# Redesigning a minibinder for the ribonuclease P protein component

The target was the ribonuclease P protein component: MSWVKGTSLWIRHGRERQGTVIVVRRKLGNAVNRNRLKRRLRSLCLKNKKDIPKSLVIFCQLTATQTAFSELEQELKALLSKLAL

The starting design was a 94-residue minibinder: NEEPLTPAEREDVRFDINFIQDAIEDARGGGDDLQETMENVDAMLVQMAEDIGEEVARRQRRILRFARRRPRRARRIFLRLLRRILRLLRRRLQ

Here is the predicted structure of the unmutated complex.
């Protein structure tokens, strides 16, 4: 169970019944900025719900805070496609 | 059985070590969201448990169950657990 790695996001399957967890370390920014990133990623997960497994962990790299919303979406879709294999 | 790690697996263990070191700093720093740090560690322990055993993941879930009621105790036990996880991860690299 290895990470599927992108430039801004790493993803993997989560623990059974864990749902979607978005991990943003404190060093990525203050609470306002961290919550904004989480909200953006939750919106992308909802938009792409059919491709989201029941349990998913999204780990945000430092670059995620400076990555455009459309680039995050493109990356997430590519990673989800690889995770499904 | 503890098979030798591949180079890619070793890199992932080093990543996990760095993550746990950050979590220790965050928990020690008196930040206003210990709960977030504990939840981040809980999410990340699934993979680490493959390398260092599932007991640490079970202990973390127990801490989370009482952490909101007893945050000072949870922090103390959580820091002890994090240091143990760090030692186990480092041993796995050797």
């Amino acid at each position: 169970m290895s990470w599927v790695k992108g430039t801004s996001l790493w993803i993997r399957h989560g623990r059974e019944r864990q749902g979607t967890v978005i991990v943003v370390r404190r060093k990525l920014g203050n609470a306002v900025n961290r919550n904004r990133l989480k909200r953006r990623l939750r919106s992308l997960c909802l938009k792409n719900k059919k491709d989201i497994p029941k349990s998913l962990v999204i780990f945000c790299q430092l670059t995620a805070t400076q990555t455009a919303f459309s680039e995050l979406e493109q990356e997430l879709k590519a990673l989800l496609s690889k995770l499904a294999l | 059985n503890e098979e030798p790690l591949t180079p890619a697996e070793r890199e992932d263990v080093r990543f996990d070590i760095n993550f746990i070191q950050d979590a220790i700093e965050d928990a020690r720093g008196g930040g206003d969201d210990l709960q977030e740090t504990m939840e981040n560690v809980d999410a990340m322990l699934v993979q680490m448990a493959e390398d260092i055993g599932e007991e640490v993941a079970r202990r973390q879930r127990r801490i989370l169950r009482f952490a909101r009621r007893r945050p000072r105790r949870a922090r103390r036990i959580f820091l002890r657990l994090l240091r143990r996880i760090l030692r186990l991860l480092r041993r796995r690299l050797q």

All structures and outcomes here were computed from predictions of the binding interface, not measured.

Step 1. Changing the binder's phenylalanine 19 to tryptophan and arginine 61 to lysine was predicted to weaken binding, so the starting design remained the baseline. In helix 1, Phe19 had rested against target Arg25 and Phe59, whereas Trp19 kept only Phe59. In helix 3, Arg61 had sat near the like-charged target Arg15, and Lys61 had no lasting contact. The larger ring may have fitted less well, though the replacements were not tested separately.

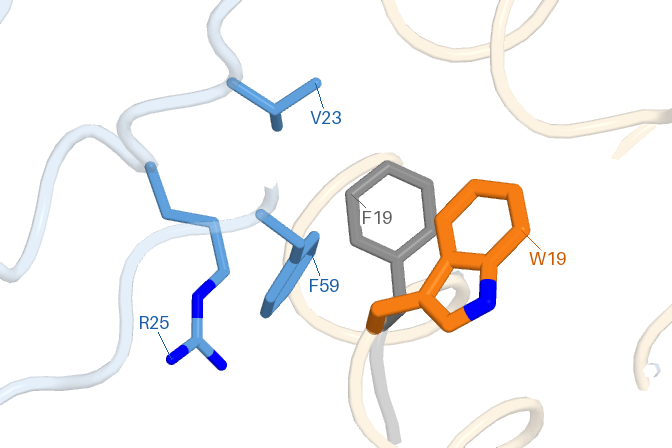
Phenylalanine 19 to tryptophan, with the old side chain in gray, the new one in orange, and target Val23, Arg25 and Phe59 in blue. Here and below, any dashes link polar atoms that lie close in one sampled model; the text counts only contacts that most of the models share.

Step 2. A single replacement in helix 2, aspartate 32 to tryptophan, greatly weakened predicted binding. Asp32 had made no consistent contact with the target, yet the variant could not be placed with confidence. The contacts did not explain the loss.

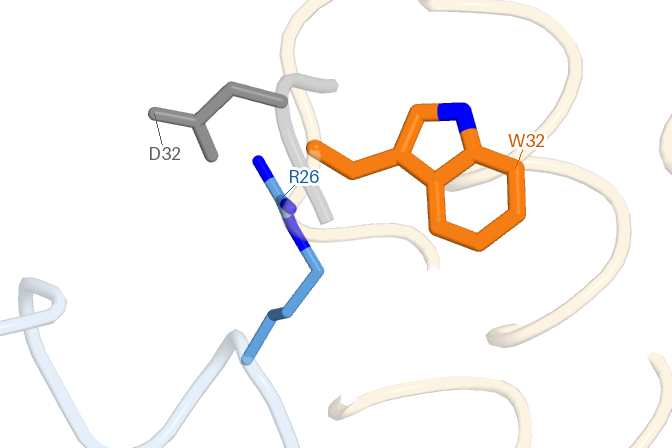
Aspartate 32 to tryptophan near target Arg26, with the variant overlaid on the baseline pose.

Step 3. Taking phenylalanine 19 to alanine was predicted to weaken binding sharply. Without the ring that had met target Arg25 and Phe59, no reliable binding arrangement emerged. This replacement came alone, so the loss belonged to position 19, where a methyl group was probably too small to cover the same surface.

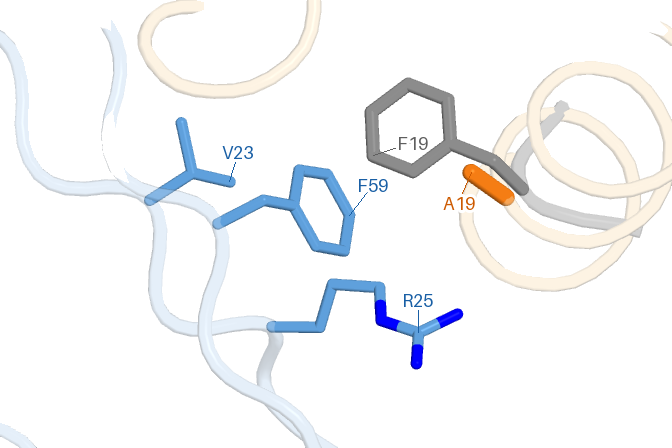
Phenylalanine 19 to alanine, beside target Val23, Arg25 and Phe59.

Step 4. Phenylalanine 15 to threonine, paired with asparagine 40 to methionine, left predicted binding much weaker. In the baseline, Phe15 on helix 1 lay against target Trp10 and Phe59, and Asn40 on helix 2 touched target Val23. The variant's position was uncertain. Losing a ring between aromatic partners was a plausible cause, but the methionine could also have contributed.

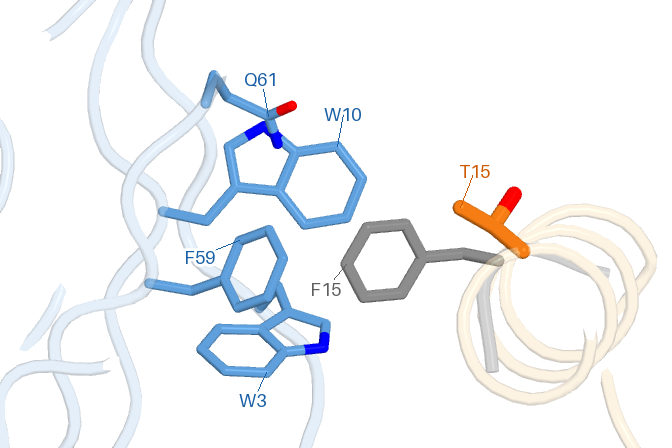
Phenylalanine 15 to threonine, overlaid on the baseline pose among target Trp3, Trp10, Phe59 and Gln61.

Step 5. Two replacements in helix 2, glutamate 36 to aspartate and glutamate 50 to aspartate, weakened modelled binding. Glu36 had formed salt bridges with target Arg34 and Lys38, but Asp36 held only Lys38. Asp50 also gave up the glutamate's contact with target Met1. Aspartate carries the same charge on a side chain one carbon shorter, so reach seemed to matter at one or both sites.

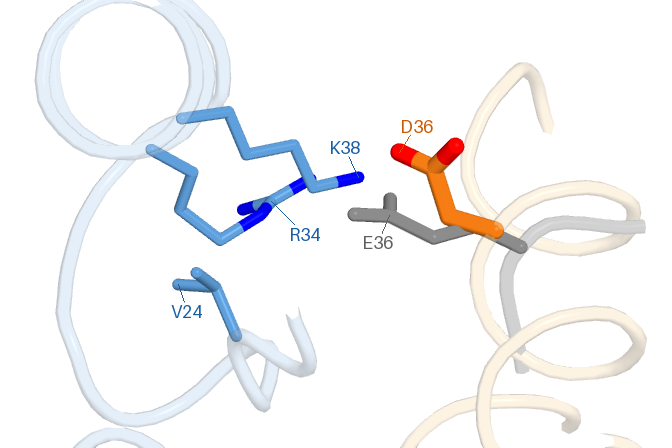
Glutamate 36 to aspartate, with target Val24, Arg34 and Lys38.

Step 6. Alanine 43 to tryptophan and glutamate 50 to isoleucine were together predicted to weaken binding severely. Both sat in helix 2, where Ala43 had touched target Val21 and Glu50 had touched target Met1. The new complex was too uncertain to read. Tryptophan may have crowded a space suited to a small residue, although its effect could not be separated from the isoleucine's.

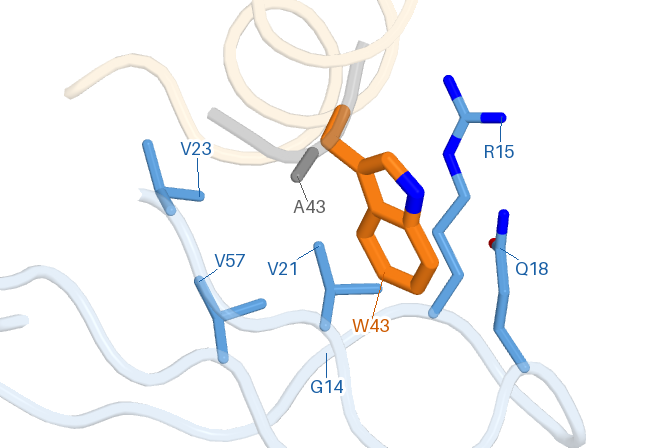
Alanine 43 to tryptophan, with target residues including Arg15, Gln18, Val21 and Val23.

Step 7. Predicted binding weakened on changing phenylalanine 19 to asparagine and arginine 61 to glutamate. Asn19 only grazed target Arg25 and Phe59, and Glu61 found no regular partner. Binder Asp12 also lost its salt bridge to target Lys5, and binder Met44 left target Trp3. Any benefit from removing a positive charge near target Arg15 was apparently outweighed by poorer packing.

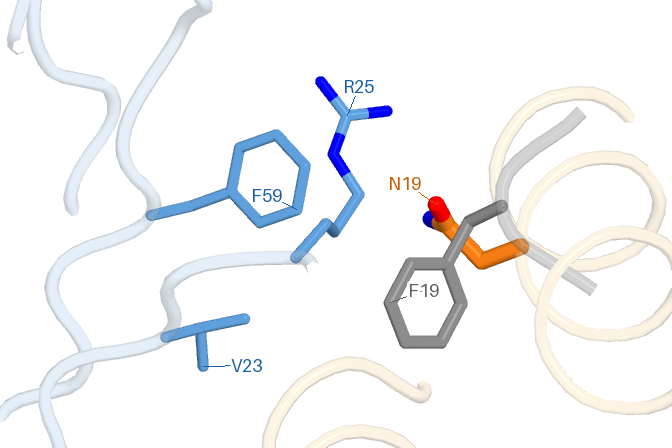
Phenylalanine 19 to asparagine, beside target Val23, Arg25 and Phe59.

Step 8. This step changed phenylalanine 15 to leucine and methionine 44 to glutamate, and computed binding became far weaker. Phe15 and the helix 2 residue Met44 had between them covered target Trp3, Trp10 and Phe59. No dependable placement was found for the variant. A smaller side chain and a new charge probably suited this aromatic patch poorly, though either could have dominated.

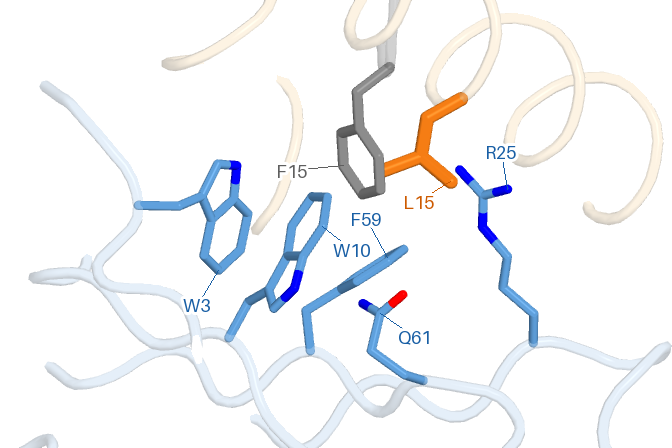
Phenylalanine 15 to leucine, with target Trp3, Trp10, Arg25, Phe59 and Gln61.

Step 9. Phenylalanine 15 to tyrosine, along with glutamine 47 to tyrosine, was predicted to weaken binding. Tyr15 still met target Trp10 and Phe59. On helix 2, Tyr47 leaned on target Trp3 and Arg12 but lacked the glutamine's hydrogen bonds to them, and binder Ala43 lost touch with target Val21. Those losses may have outweighed new hydrogen bonds from binder Asn18 to target Arg25 and Lys27.

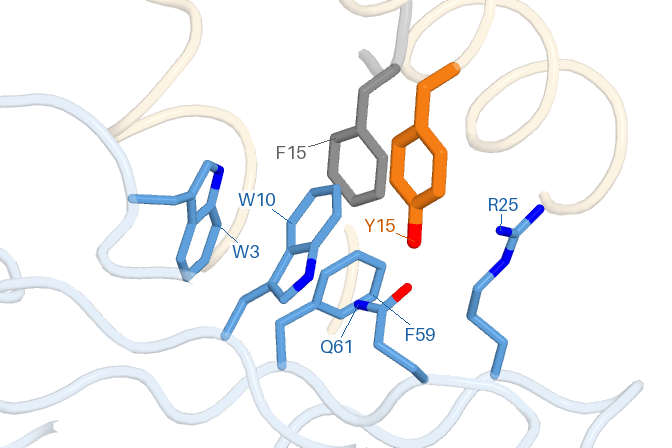
Phenylalanine 15 to tyrosine, with target Trp3, Trp10, Arg25, Phe59 and Gln61.

Step 10. Aspartate 32 to glutamine, along with valine 56 to glutamate in helix 3, was predicted to strengthen binding, and this variant became the baseline. Neither position held a steady contact before or after, so the benefit was presumably indirect. Binder Glu11 took over the salt bridge to target Lys5 from Asp12. Binder Val46 traded its packing against target Arg15 for a backbone hydrogen bond to it and contact with target Glu16, while binder Ala43 left target Val21.

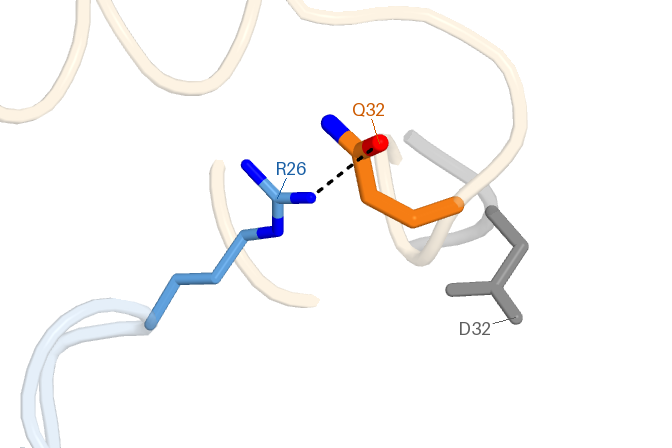
Aspartate 32 to glutamine, near target Arg26.

Step 11. Changing aspartate 12 to histidine and glutamate 50 to phenylalanine weakened predicted binding. On helix 1, His12 settled against target Met1, which Asp12 had only brushed. In this baseline, however, Glu50 formed salt bridges with target Arg12 and Arg15, and Phe50 offered only packing against target Met1 and Arg15. Binder Phe19 also lost target Arg25. The added packing probably did not repay the lost charge pairs.

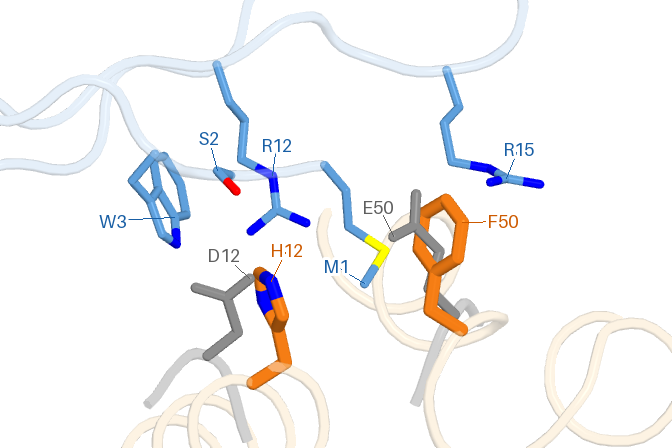
Glutamate 50 to phenylalanine and aspartate 12 to histidine, with target Met1, Ser2, Trp3, Arg12 and Arg15.

Step 12. Two replacements in helix 1, aspartate 26 to alanine and glycine 29 to aspartate, strengthened modelled binding and were carried forward. Ala26 lay against target Arg26, as Asp26 had. Gly29 had lacked a partner, but Asp29 both touched that arginine and formed a salt bridge with it. The acid seemed better placed about one helical turn along, even though binder Glu11 lost its bridge to target Lys5 and binder Gln47 its packing against target Arg12.

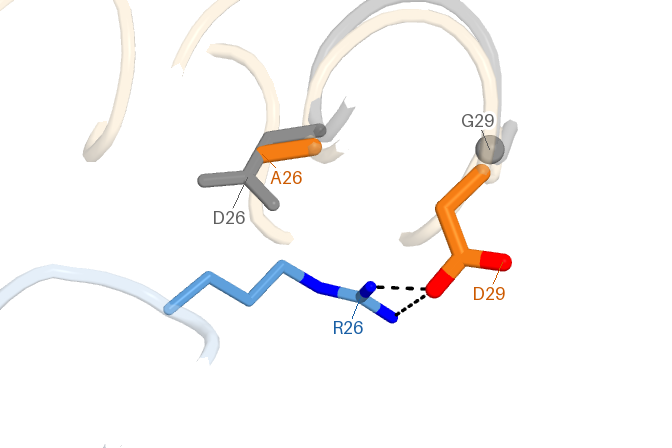
Aspartate 26 to alanine and glycine 29 to aspartate, beside target Arg26.

Step 13. A single replacement in helix 1, aspartate 16 to alanine, was predicted to strengthen binding and joined the baseline. Neither side chain made a lasting target contact, but binder Glu11 and Gln47 recovered their interactions with target Lys5 and Arg12, respectively. Alanine favors helices more than aspartate does, so it may have steadied the segment carrying Phe15 and Phe19.

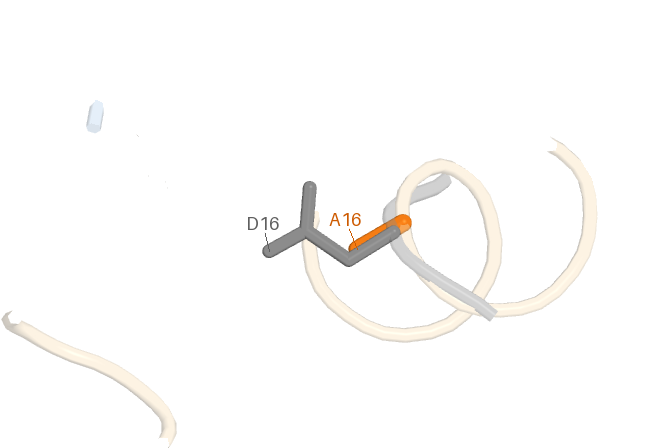
Aspartate 16 to alanine, with no target residue close enough to be drawn.

Step 14. Phenylalanine 15 to asparagine, combined with arginine 61 to alanine, made predicted binding much weaker. Phe15 had by now reached target Trp3, Trp10 and Phe59, and Asn15 retained only Trp10. Arg61 formed a salt bridge with target Glu16 in this baseline, which alanine could not supply. Several other contacts shifted, but the missing ring and charge pair were the likeliest causes.

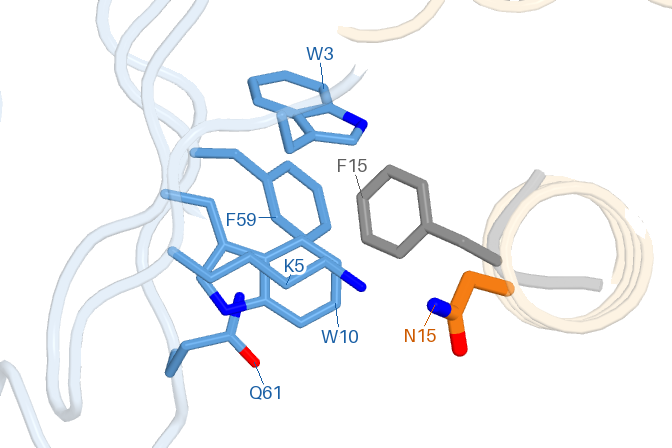
Phenylalanine 15 to asparagine, with target Trp3, Lys5, Trp10, Phe59 and Gln61.

Step 15. Changing phenylalanine 19 to serine was predicted to weaken binding greatly. The baseline ring still lay across target Arg25 and Phe59, and with serine the binder could not be reliably positioned. Alongside the alanine, asparagine and tryptophan variants, this suggested a site suited to a hydrophobic ring of about phenylalanine's size.

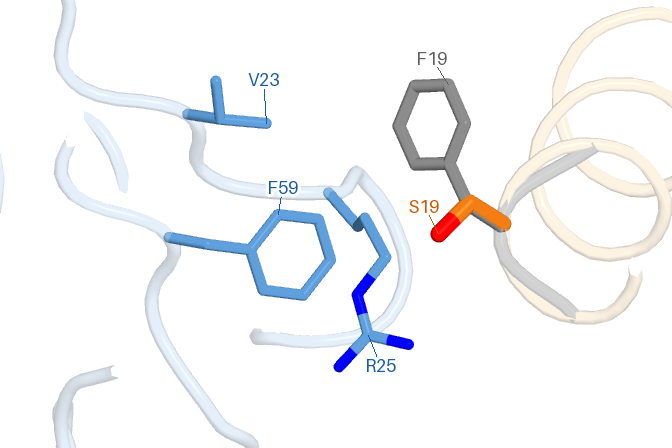
Phenylalanine 19 to serine, overlaid on the baseline pose beside target Val23, Arg25 and Phe59.

Step 16. With aspartate 22 to glutamine and asparagine 40 to lysine, computed binding weakened sharply. Asp22 on helix 1 had formed salt bridges with target Arg25 and Lys27, while Asn40 touched target Val23 and hydrogen-bonded to the backbone of target Val24. The variant gave no trustworthy complex. Removing an acid and adding a base probably made a poor match for this positively charged stretch.

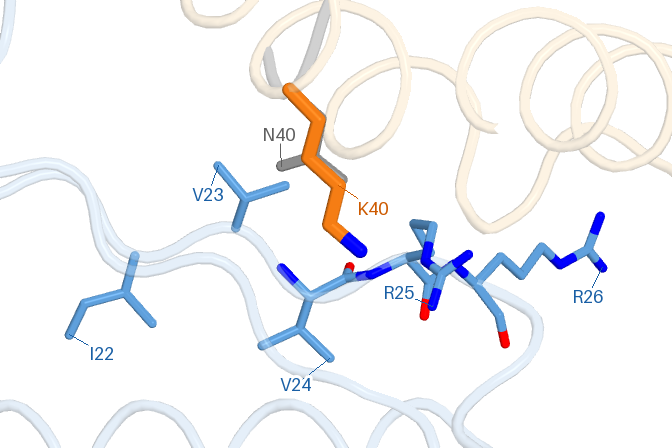
Asparagine 40 to lysine, overlaid on the baseline pose with target Ile22, Val23, Val24, Arg25 and Arg26.

Step 17. Alanine 26 to aspartate and alanine 49 to glycine were predicted to weaken binding, leaving the baseline unchanged. The binder took a different pose, in which Asp26 only skimmed target Met1, whereas Ala26 had rested on target Arg26. On helix 2, Gly49 lost the alanine's faint contact with target Arg15. Both replacements may have loosened their helices, but the changed pose made a local explanation uncertain.

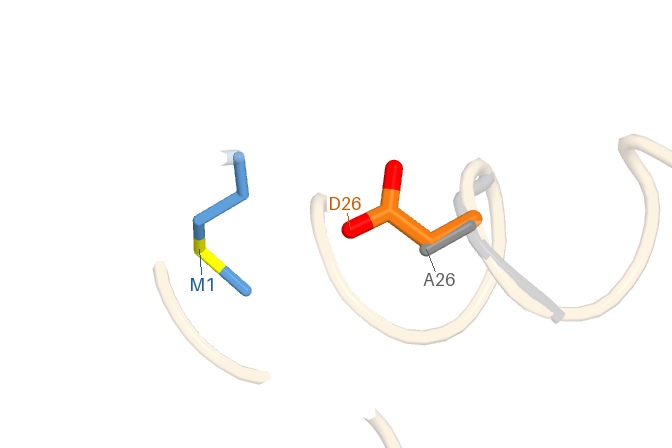
Alanine 26 to aspartate near target Met1, with the old binder overlaid on the new pose.

The best design was the baseline from step 13, which was predicted to bind far more strongly than the start. It carried aspartate 16 to alanine, aspartate 26 to alanine, glycine 29 to aspartate, aspartate 32 to glutamine and valine 56 to glutamate, and its interface was modelled with confidence.

Its sequence was: NEEPLTPAEREDVRFAINFIQDAIEAARDGGQDLQETMENVDAMLVQMAEDIGEEEARRQRRILRFARRRPRRARRIFLRLLRRILRLLRRRLQ

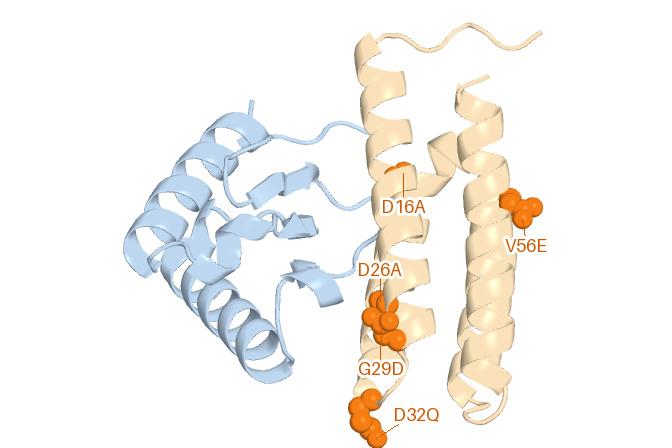
The whole final complex, with the target in pale blue, the binder in pale orange and the side chains that differ from the start as orange spheres.

Against this target, the predictions favored a hydrophobic center made of binder Phe15, Phe19 and Met44, which together covered target Trp3, Trp10, Val23 and Phe59. The evidence was clearest for Phe19, the only one of these replaced alone. Nearby, the amide-bearing binder residues Asn40 and Gln47 supplied both packing and hydrogen bonds.

Around that center, the predictions favored acids placed to reach the target's basic residues. Binder Glu11 paired with target Lys5, Asp22 with target Arg25 and Lys27, Asp29 with target Arg26, Asp33 with target Arg26 and Arg34, Glu36 with target Arg34 and Lys38, and Glu54 with target Arg15. Binder Arg61 provided the reverse pairing with target Glu16. Placement seemed to matter more than total charge, since the best design had alanine at 16 and 26 and glutamine at 32 where aspartates once stood.

The clearest things to avoid were small side chains at binder position 19 and tryptophan at 32. With less certainty, because those replacements came in pairs, the predictions also disfavored replacing Phe15 or Gln47, adding bulk at 43, putting charge at 40 or 44, and shortening or removing the acids at 22, 36 and 50.